Side-chain replacements in a minibinder against Corynebacterium dUTP diphosphatase

The starting design was a 65-residue helical minibinder, modelled against one face of dUTP diphosphatase from Corynebacterium. All structures and binding effects described here were computed, not measured, and may be mistaken.

Target sequence: MKILFTLDDGATAPTRAHSTDAGLDLYSLQSATIPPGGRELVSTGVHVSIPPGYVGLICPRSGLAHKQGLTVLNAPGIIDAGYTGGIKVNLHNADYLPQHVDTGDRIAQLVITPIADAHLVQVGTQEATERGDNGHGSTGR

Starting binder sequence: DPNVISEYDMRVLKKFLYEFPREKGYPQYDFDDKDILKRYARSTFFFAKKEGKTVEELLEEFLSQ

Folding the sequences together gives this model.
């Protein structure tokens, strides 16, 4: 499917490194130095037009999390259909040492996925299932 | 270029990065990976600049916590 997008001045277009990757890389529009345990809202300069029936998910990159302790504070960030504002990434530094990102660094990934047309219907009781209200390893019913 | 780390500051930062986590008992650093070591050294350098401190001043503050 095609997703229309625009870029602010100096922004880098989202890319897919491999055709089978679930996410599109998002690039930072700015440099930032994030204090230990701190956070910073970082602009990408990317505006997307997500069609009805879909959602954009702003997800951490595994390399940033593993190697530098940088994640997305509100992961996954939700980009609703019809939102055309600039995508911003709320980076969280979980490390006890500072972390720096440069303009043009890959700071997150955007996953576009269909969503169910869910209509919640309130009922008086739930139907019985094999799982029921049991968790893993529970012997209770 | 004010964003270039001097050889002296890089040596000080690398020594700190090897010693500080061991002294604090912090896990999860792979500073045998030279790319990771360099990223942390660079990040600490830019943090000192952001705080208006020398590298030595910043590292002293970390050690005094």
């Amino acid at each position: 499917m095609k997703i229309l997008f625009t870029l602010d001045d100096g922004a880098t277009a989202p890319t897919r490194a491999h055709s089978t990757d679930a996410g599109l890389d998002l690039y930072s529009l700015q440099s930032a130095t994030i204090p230990p345990g701190g956070r910073e809202l970082v602009s990408t300069g990317v505006h997307v037009s997500i069609p009805p029936g879909y959602v954009g998910l702003i997800c951490p990159r595994s390399g940033l999390a593993h190697k530098q302790g940088l994640t997305v504070l509100n992961a996954p960030g939700i980009i609703d259909a019809g939102y055309t504002g600039g995508i911003k990434v709320n980076l969280h530094n979980a490390d006890y040492l500072p972390q720096h990102v440069d303009t043009g660094d890959r700071i997150a990934q955007l996953v576009i996925t269909p969503i169910a047309d869910a209509h919640l219907v309130q009922v008086g009781t739930q139907e019985a299932t094999e799982r029921g209200d049991n968790g893993h390893g529970s012997t209770g019913r | 270029d004010p964003n270039v780390i001097s050889e002296y500051d890089m040596r000080v930062l690398k020594k700190f990065l090897y010693e500080f986590p061991r002294e604090k008992g912090y896990p999860q650093y792979d500073f045998d990976d030279k790319d990771i070591l360099k990223r942390y050294a660079r990040s600490t350098f830019f943090f000192a600049k952001k705080e208006g401190k020398t590298v030595e001043e910043l590292l002293e503050e970390f050690l005094s916590q």

The binder sat around the target loop running from D95 to P98. L17 and F20 of its first helix, with Y26 and Y29 of the following loop, covered the target's Y96 and L97. Its second helix lay along the adjoining surface, from R39 and Y40 near the target's K67, Q68 and D95, through R42, S43 and F46 beside D102, Q99 and H100, to F47 and K50 near T33, P35, P36 and E40. From the third helix, binder F62 reached target P98.

Each mutant was compared with the baseline, meaning the best design up to that point. All replacements were in the binder.

Mutant 1. F46R put arginine in place of a second-helix phenylalanine that rested against the target's H100. The mutant ranked far lower, and no reliable binding arrangement was predicted. A flexible, charged side chain was probably a poor substitute for a nonpolar surface against the histidine ring.

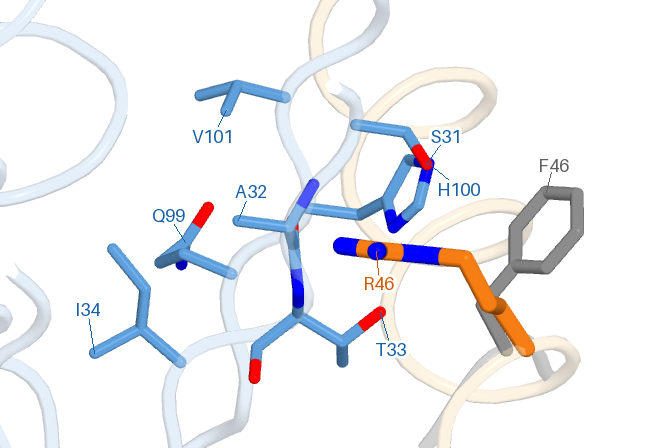
F46R laid onto the earlier design's pose near target T33, Q99 and H100, with the old side chain gray, the new one orange and target residues blue. Here and below, any dashes link polar atoms that lie close in one sampled model; the text counts only contacts that most of the models share.

Mutant 2. L59A shortened a third-helix leucine that had no consistent contact with the target. The predicted effect was positive, and this mutant became the baseline. The alanine also stayed clear of the target, but binder F62 now reached P36 and the backbone of binder P27 hydrogen-bonded to Y96, while binder Y40 lost its contacts with K67 and Q68. The benefit was presumably indirect, perhaps a small change in how the helices settled together.

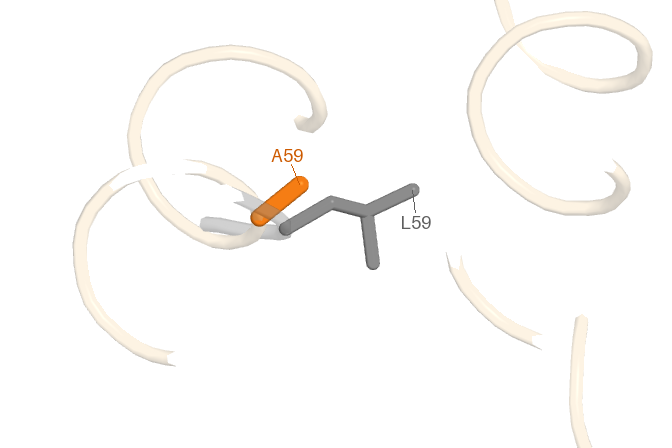
L59A, with no target residue near enough to be drawn.

Mutant 3. S43Y enlarged a second-helix serine that lay against the target's Q99 and hydrogen-bonded to the backbone of H100. This ranked far below the baseline and yielded no dependable model of the complex. The serine sat close to the target's main chain, where a tyrosine ring probably had no room.

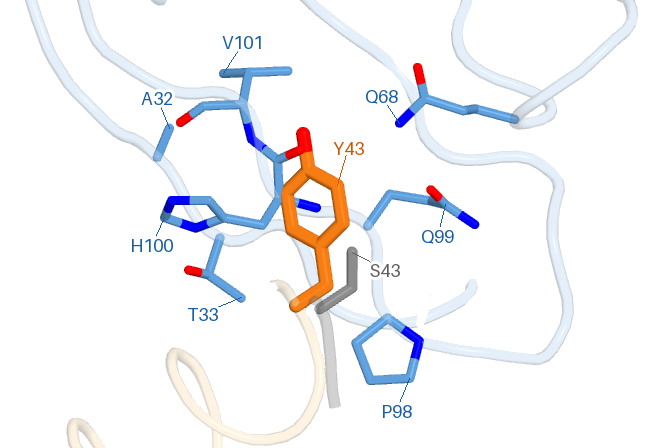
S43Y laid onto the earlier design's pose, near target P98, Q99 and H100.

Mutant 4. F20Y added a hydroxyl to the first-helix ring that touched the target's Y96 and L97. The mutant ranked higher, making L59A/F20Y the baseline. The tyrosine kept the L97 contact but not the one with Y96, and binder P27 lost its hydrogen bond to Y96 while Y29 stopped packing there. These changes did not explain the gain, although a hydroxyl may suit a partly exposed ring edge.

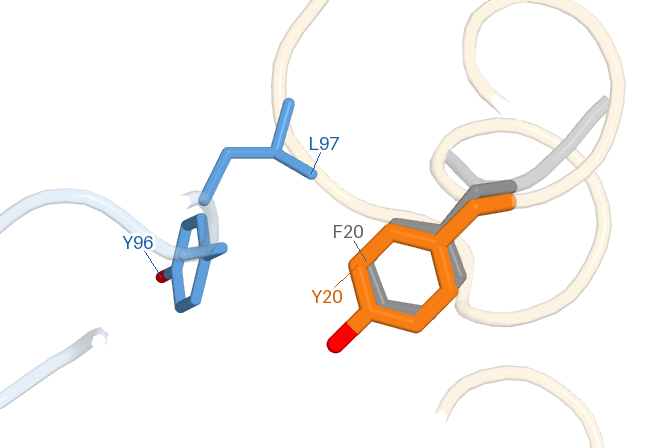
F20Y beside target Y96 and L97.

Mutant 5. F46W offered a larger aromatic ring where the baseline's phenylalanine touched the target's T33 and H100. The ranking was essentially unchanged, and the replacement was not kept. Tryptophan retained only the H100 contact, suggesting that covering the histidine was sufficient and that extra ring area added little.

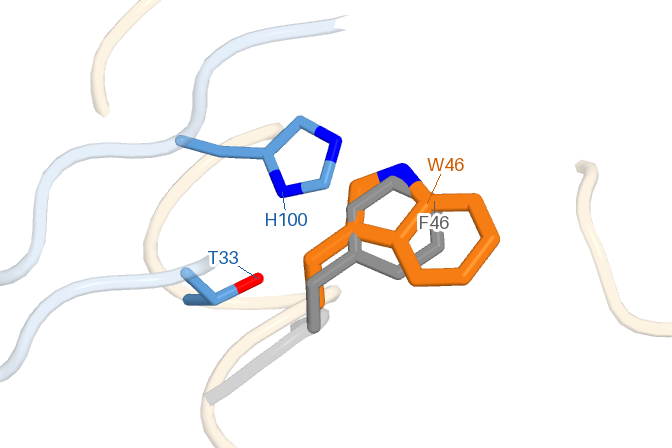
F46W beside target T33 and H100.

Mutant 6. F62A removed the third-helix ring that lay on the target's P36 and P98. The predicted effect was strongly negative. Alanine made no lasting contact with the target, and binder F16 lost its hold on L97. New contacts from binder P21, P27 and Y29 to Y96 did not compensate. Proline rings pack well against aromatic side chains, and this pair was probably left poorly covered.

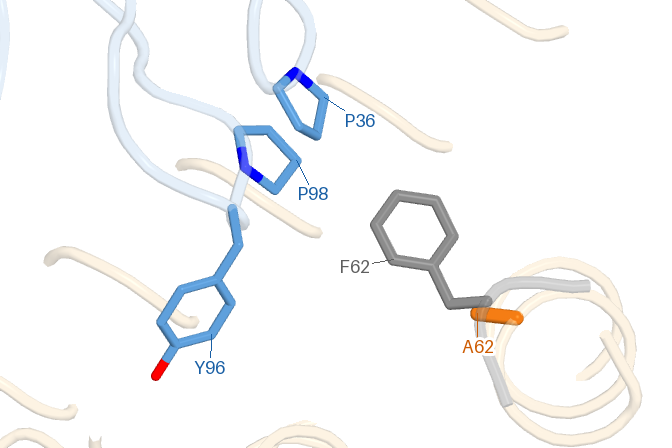
F62A with target P36, Y96 and P98.

Mutant 7. F46S placed a small polar residue at the position covering the target's T33 and H100. The mutant ranked much lower. Serine only grazed those residues, and the losses spread along the binder helix to the packing of Y40 on D95, the R42 salt bridge to D102 and the S43 hydrogen bond to H100. Bulk at position 46 therefore seemed to help seat the whole helix.

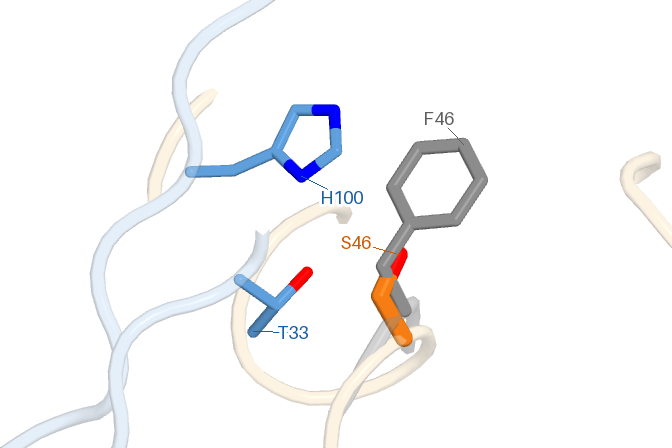
F46S beside target T33 and H100.

Mutant 8. R39S shortened a second-helix arginine that leaned on the target's Q68. The predicted effect was neutral, and the baseline stood. Serine hydrogen-bonded to Q68, and binder I36, Y40 and F62 gained contacts with K67, Q68 and L97, respectively. However, binder L17 left L97, and the salt bridge from binder K50 to E40 disappeared. Gains and losses may have cancelled.

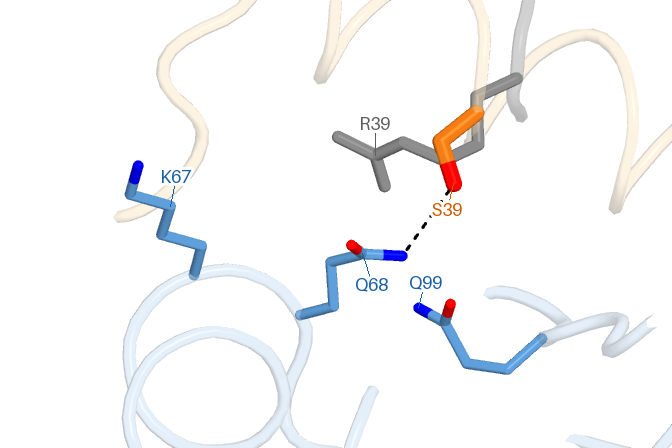
R39S near target K67, Q68 and Q99.

Mutant 9. F46L exchanged the ring on the target's T33 and H100 for a branched aliphatic side chain. It ranked about level with the baseline and was not carried forward. Leucine still touched H100; binder P21, P27 and Y29 gained contacts with Y96, and Y29 lost its contact with L97. Taken with the arginine, tryptophan and serine mutants, this suggested a need for hydrophobic bulk, whether aromatic or not.

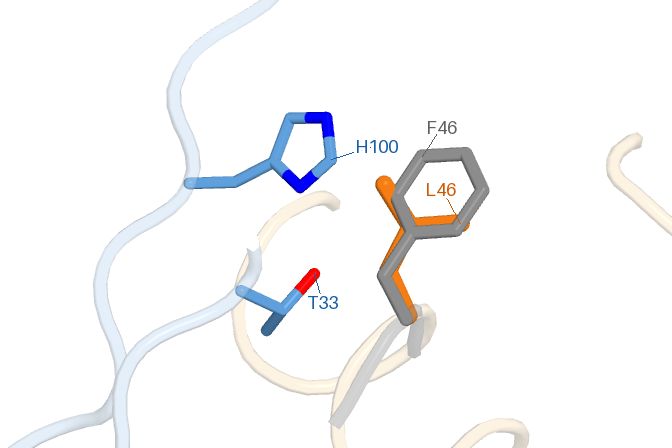
F46L beside target T33 and H100.

Mutant 10. S43I introduced isoleucine where serine met the target's Q99 and the H100 backbone. The predicted effect was large and negative, with the binder's placement left uncertain. Although smaller than tyrosine, isoleucine branches close to the main chain and has no hydroxyl, so it probably crowded the site while giving up a hydrogen bond.

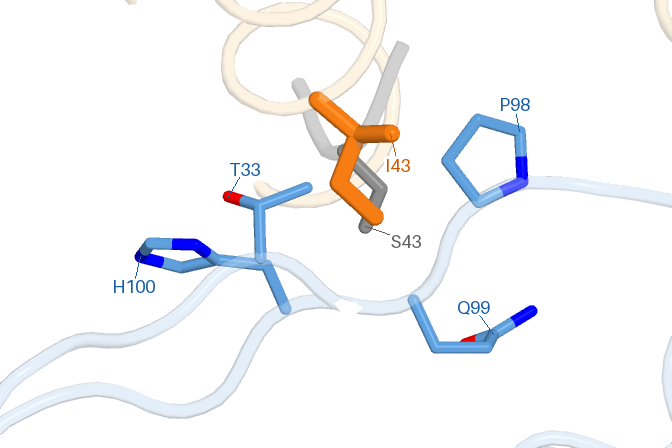
S43I near target T33, P98, Q99 and H100.

Mutant 11. Y20H substituted histidine for the tyrosine resting on the target's L97. The mutant fell far down the ranking, and its complex could not be modelled with confidence. Histidine is smaller and more polar than either phenylalanine or tyrosine, and likely made a poor partner for the leucine.

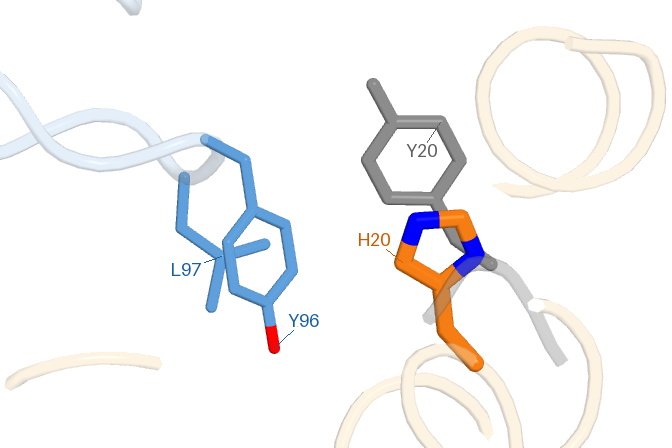
Y20H beside target Y96 and L97.

Mutant 12. K50L replaced a second-helix lysine that hydrogen-bonded to the backbone of the target's T33 and formed a salt bridge with E40. It ranked far lower, with no trustworthy docked structure. Leucine can make neither interaction. Since mutant 8 had lost the salt bridge without a net penalty, the backbone hydrogen bond, or the two together, may have mattered more than the charge pair alone.

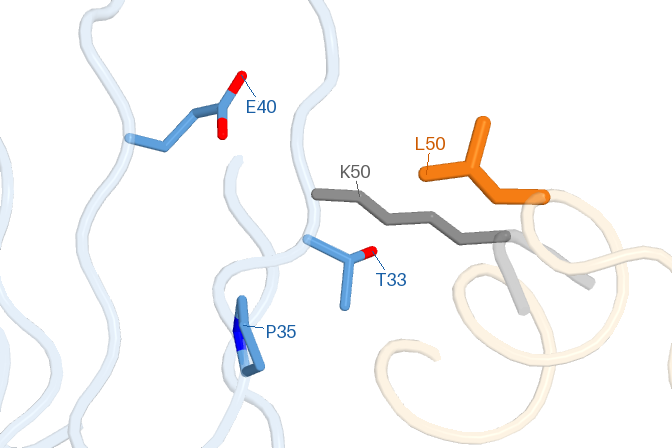
K50L near target T33, P35 and E40.

Mutant 13. S43W put the largest side chain at the serine adjoining the target's Q99 and H100. The predicted effect was severely negative, and no convincing binding mode emerged. Tyrosine, isoleucine and tryptophan had now fared alike, consistent with a tight space suited to a small hydrogen-bonding residue.

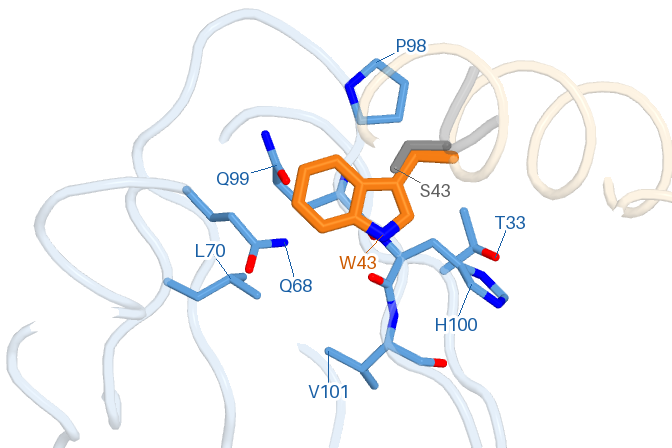
S43W laid onto the earlier design's pose, near target Q68, P98, Q99 and H100.

Mutant 14. F16Y added a hydroxyl to a first-helix phenylalanine that touched the target's L97 in the baseline. This mutant ranked much lower. Tyrosine kept that contact, and binder P21, P27 and Y29 gained contacts with Y96, but binder F62 came away from P98. The hydroxyl may have been forced into a nonpolar space, disturbing the packing of F62. The same chemical change had helped at position 20, so its value appeared to depend on the surroundings.

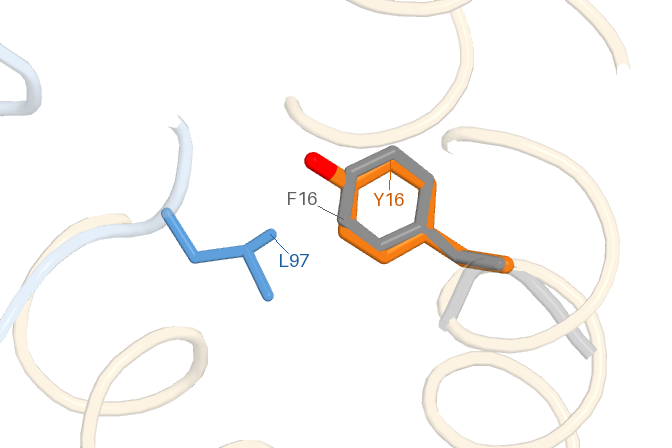
F16Y beside target L97.

Mutant 15. Y29V trimmed a loop tyrosine that hydrogen-bonded to the target's D95 and lay against D95 and L97. The ranking hardly moved, and the baseline was retained. Valine only brushed Y96 and L97, and binder Y40 lost its hydrogen bond to Q99, while binder P21 and P27 gained contacts with Y96. Despite its several contacts the tyrosine seemed dispensable, perhaps because binder Y40 also engaged D95.

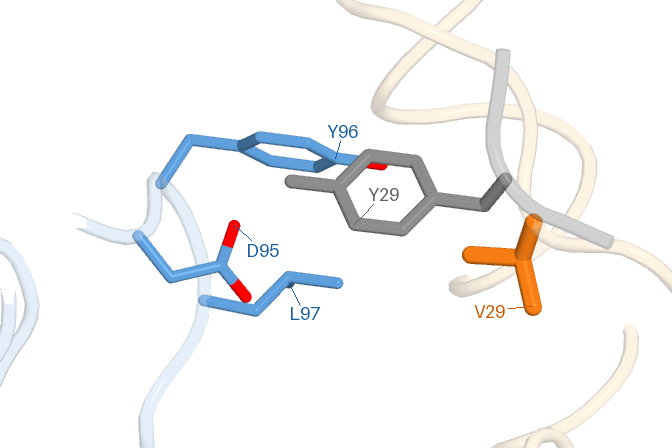
Y29V near target D95, Y96 and L97.

Mutant 16. R42Y replaced the second-helix arginine that formed a salt bridge with the target's D102. The predicted effect was sharply negative, and the model gave no secure position for the binder. Tyrosine could not supply the positive charge, and its rigid ring may also have fitted badly.

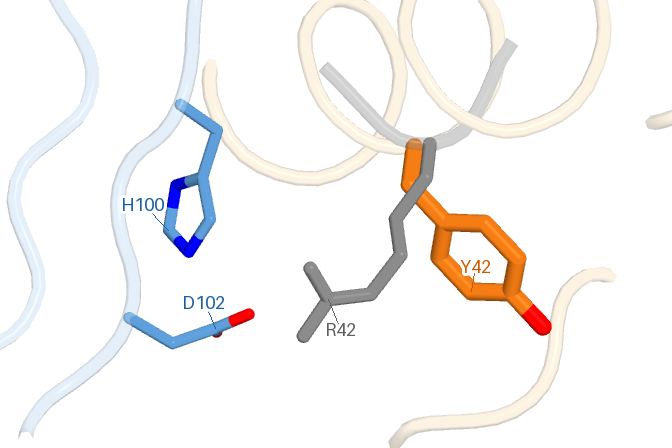
R42Y laid onto the earlier design's pose, near target H100 and D102.

Mutant 17. Y20K put lysine in place of the ring on the target's L97. The mutant ranked far beneath the baseline and lacked a reliably predicted complex. As with histidine, the likely cause was the loss of a broad, mostly nonpolar face against the leucine, here compounded by a charge.

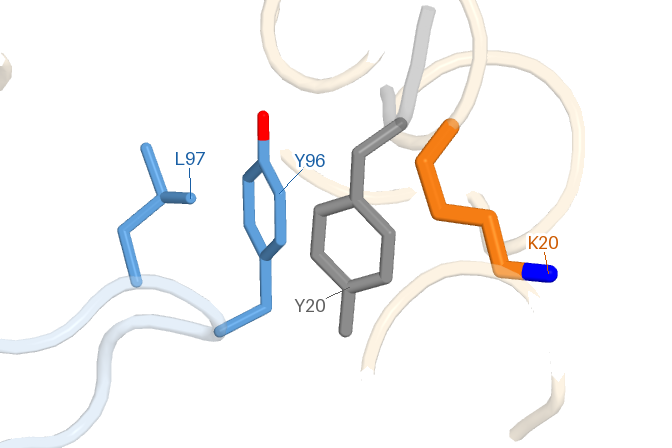
Y20K beside target Y96 and L97.

Mutant 18. Y40R replaced a second-helix tyrosine that hydrogen-bonded to the target's D95 and Q99 and packed against D95 and L97. It ranked lower. Arginine formed a salt bridge with D95 and kept both the L97 contact and the Q99 hydrogen bond, while binder P21 and P27 gained contacts with Y96. The new charge pair apparently did not repay the loss of a rigid ring combining packing with hydrogen bonding.

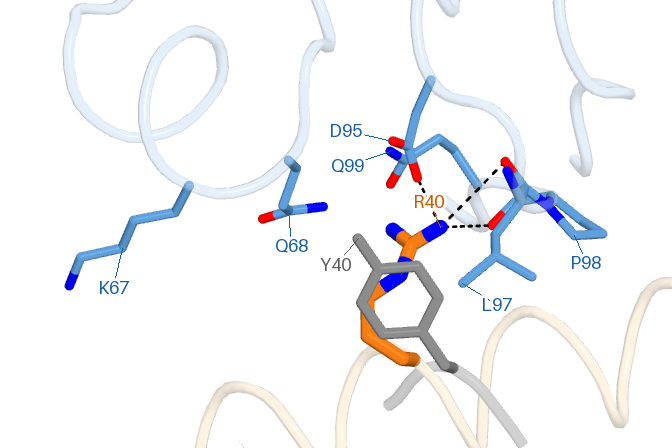
Y40R near target K67, Q68, D95, L97 and Q99.

The best design overall was L59A/F20Y, which ranked far higher than the starting design and had a confidently predicted interface.

Final binder sequence: DPNVISEYDMRVLKKFLYEYPREKGYPQYDFDDKDILKRYARSTFFFAKKEGKTVEELAEEFLSQ

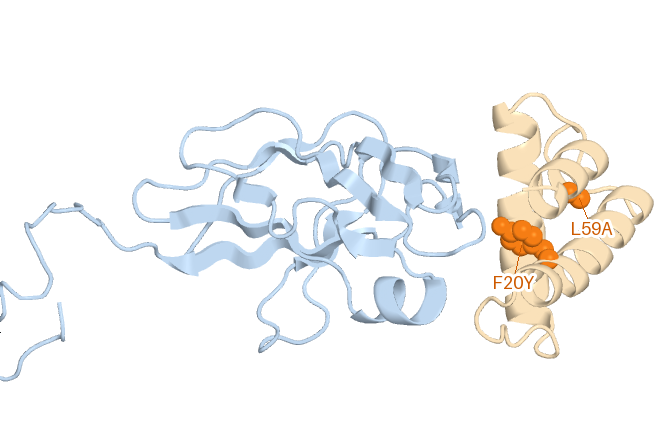
The whole final complex, with the target pale blue, the binder pale orange and the side chains that differ from the start shown as orange spheres.

The predictions favored a binder that surrounded the target's L97 and nearby prolines with aromatic side chains. Position 20 did best with tyrosine, accepted phenylalanine and did poorly with histidine or lysine. Position 16 preferred phenylalanine to tyrosine, and F62 was needed over P36 and P98. Binder L17 and F47 also covered this nonpolar surface, but were not varied. Additional contacts with the target's Y96 appeared in higher-ranked, level and lower-ranked mutants, so they were a poor guide.

Along the second helix, the predictions favored tyrosine at 40 for the target's D95 and Q99, arginine at 42 for D102, a small serine at 43 for the H100 backbone, a sizeable hydrophobic residue at 46 over H100, and lysine at 50 for T33 and E40. Positions 29 and 39 each tolerated a smaller residue, and alanine was preferred to leucine at 59, away from the target. The changes to avoid were bulk at 43, a small polar or charged residue at 46, removal of the rings at 20, 40 or 62, and uncharged, bulky substitutes for R42 or K50.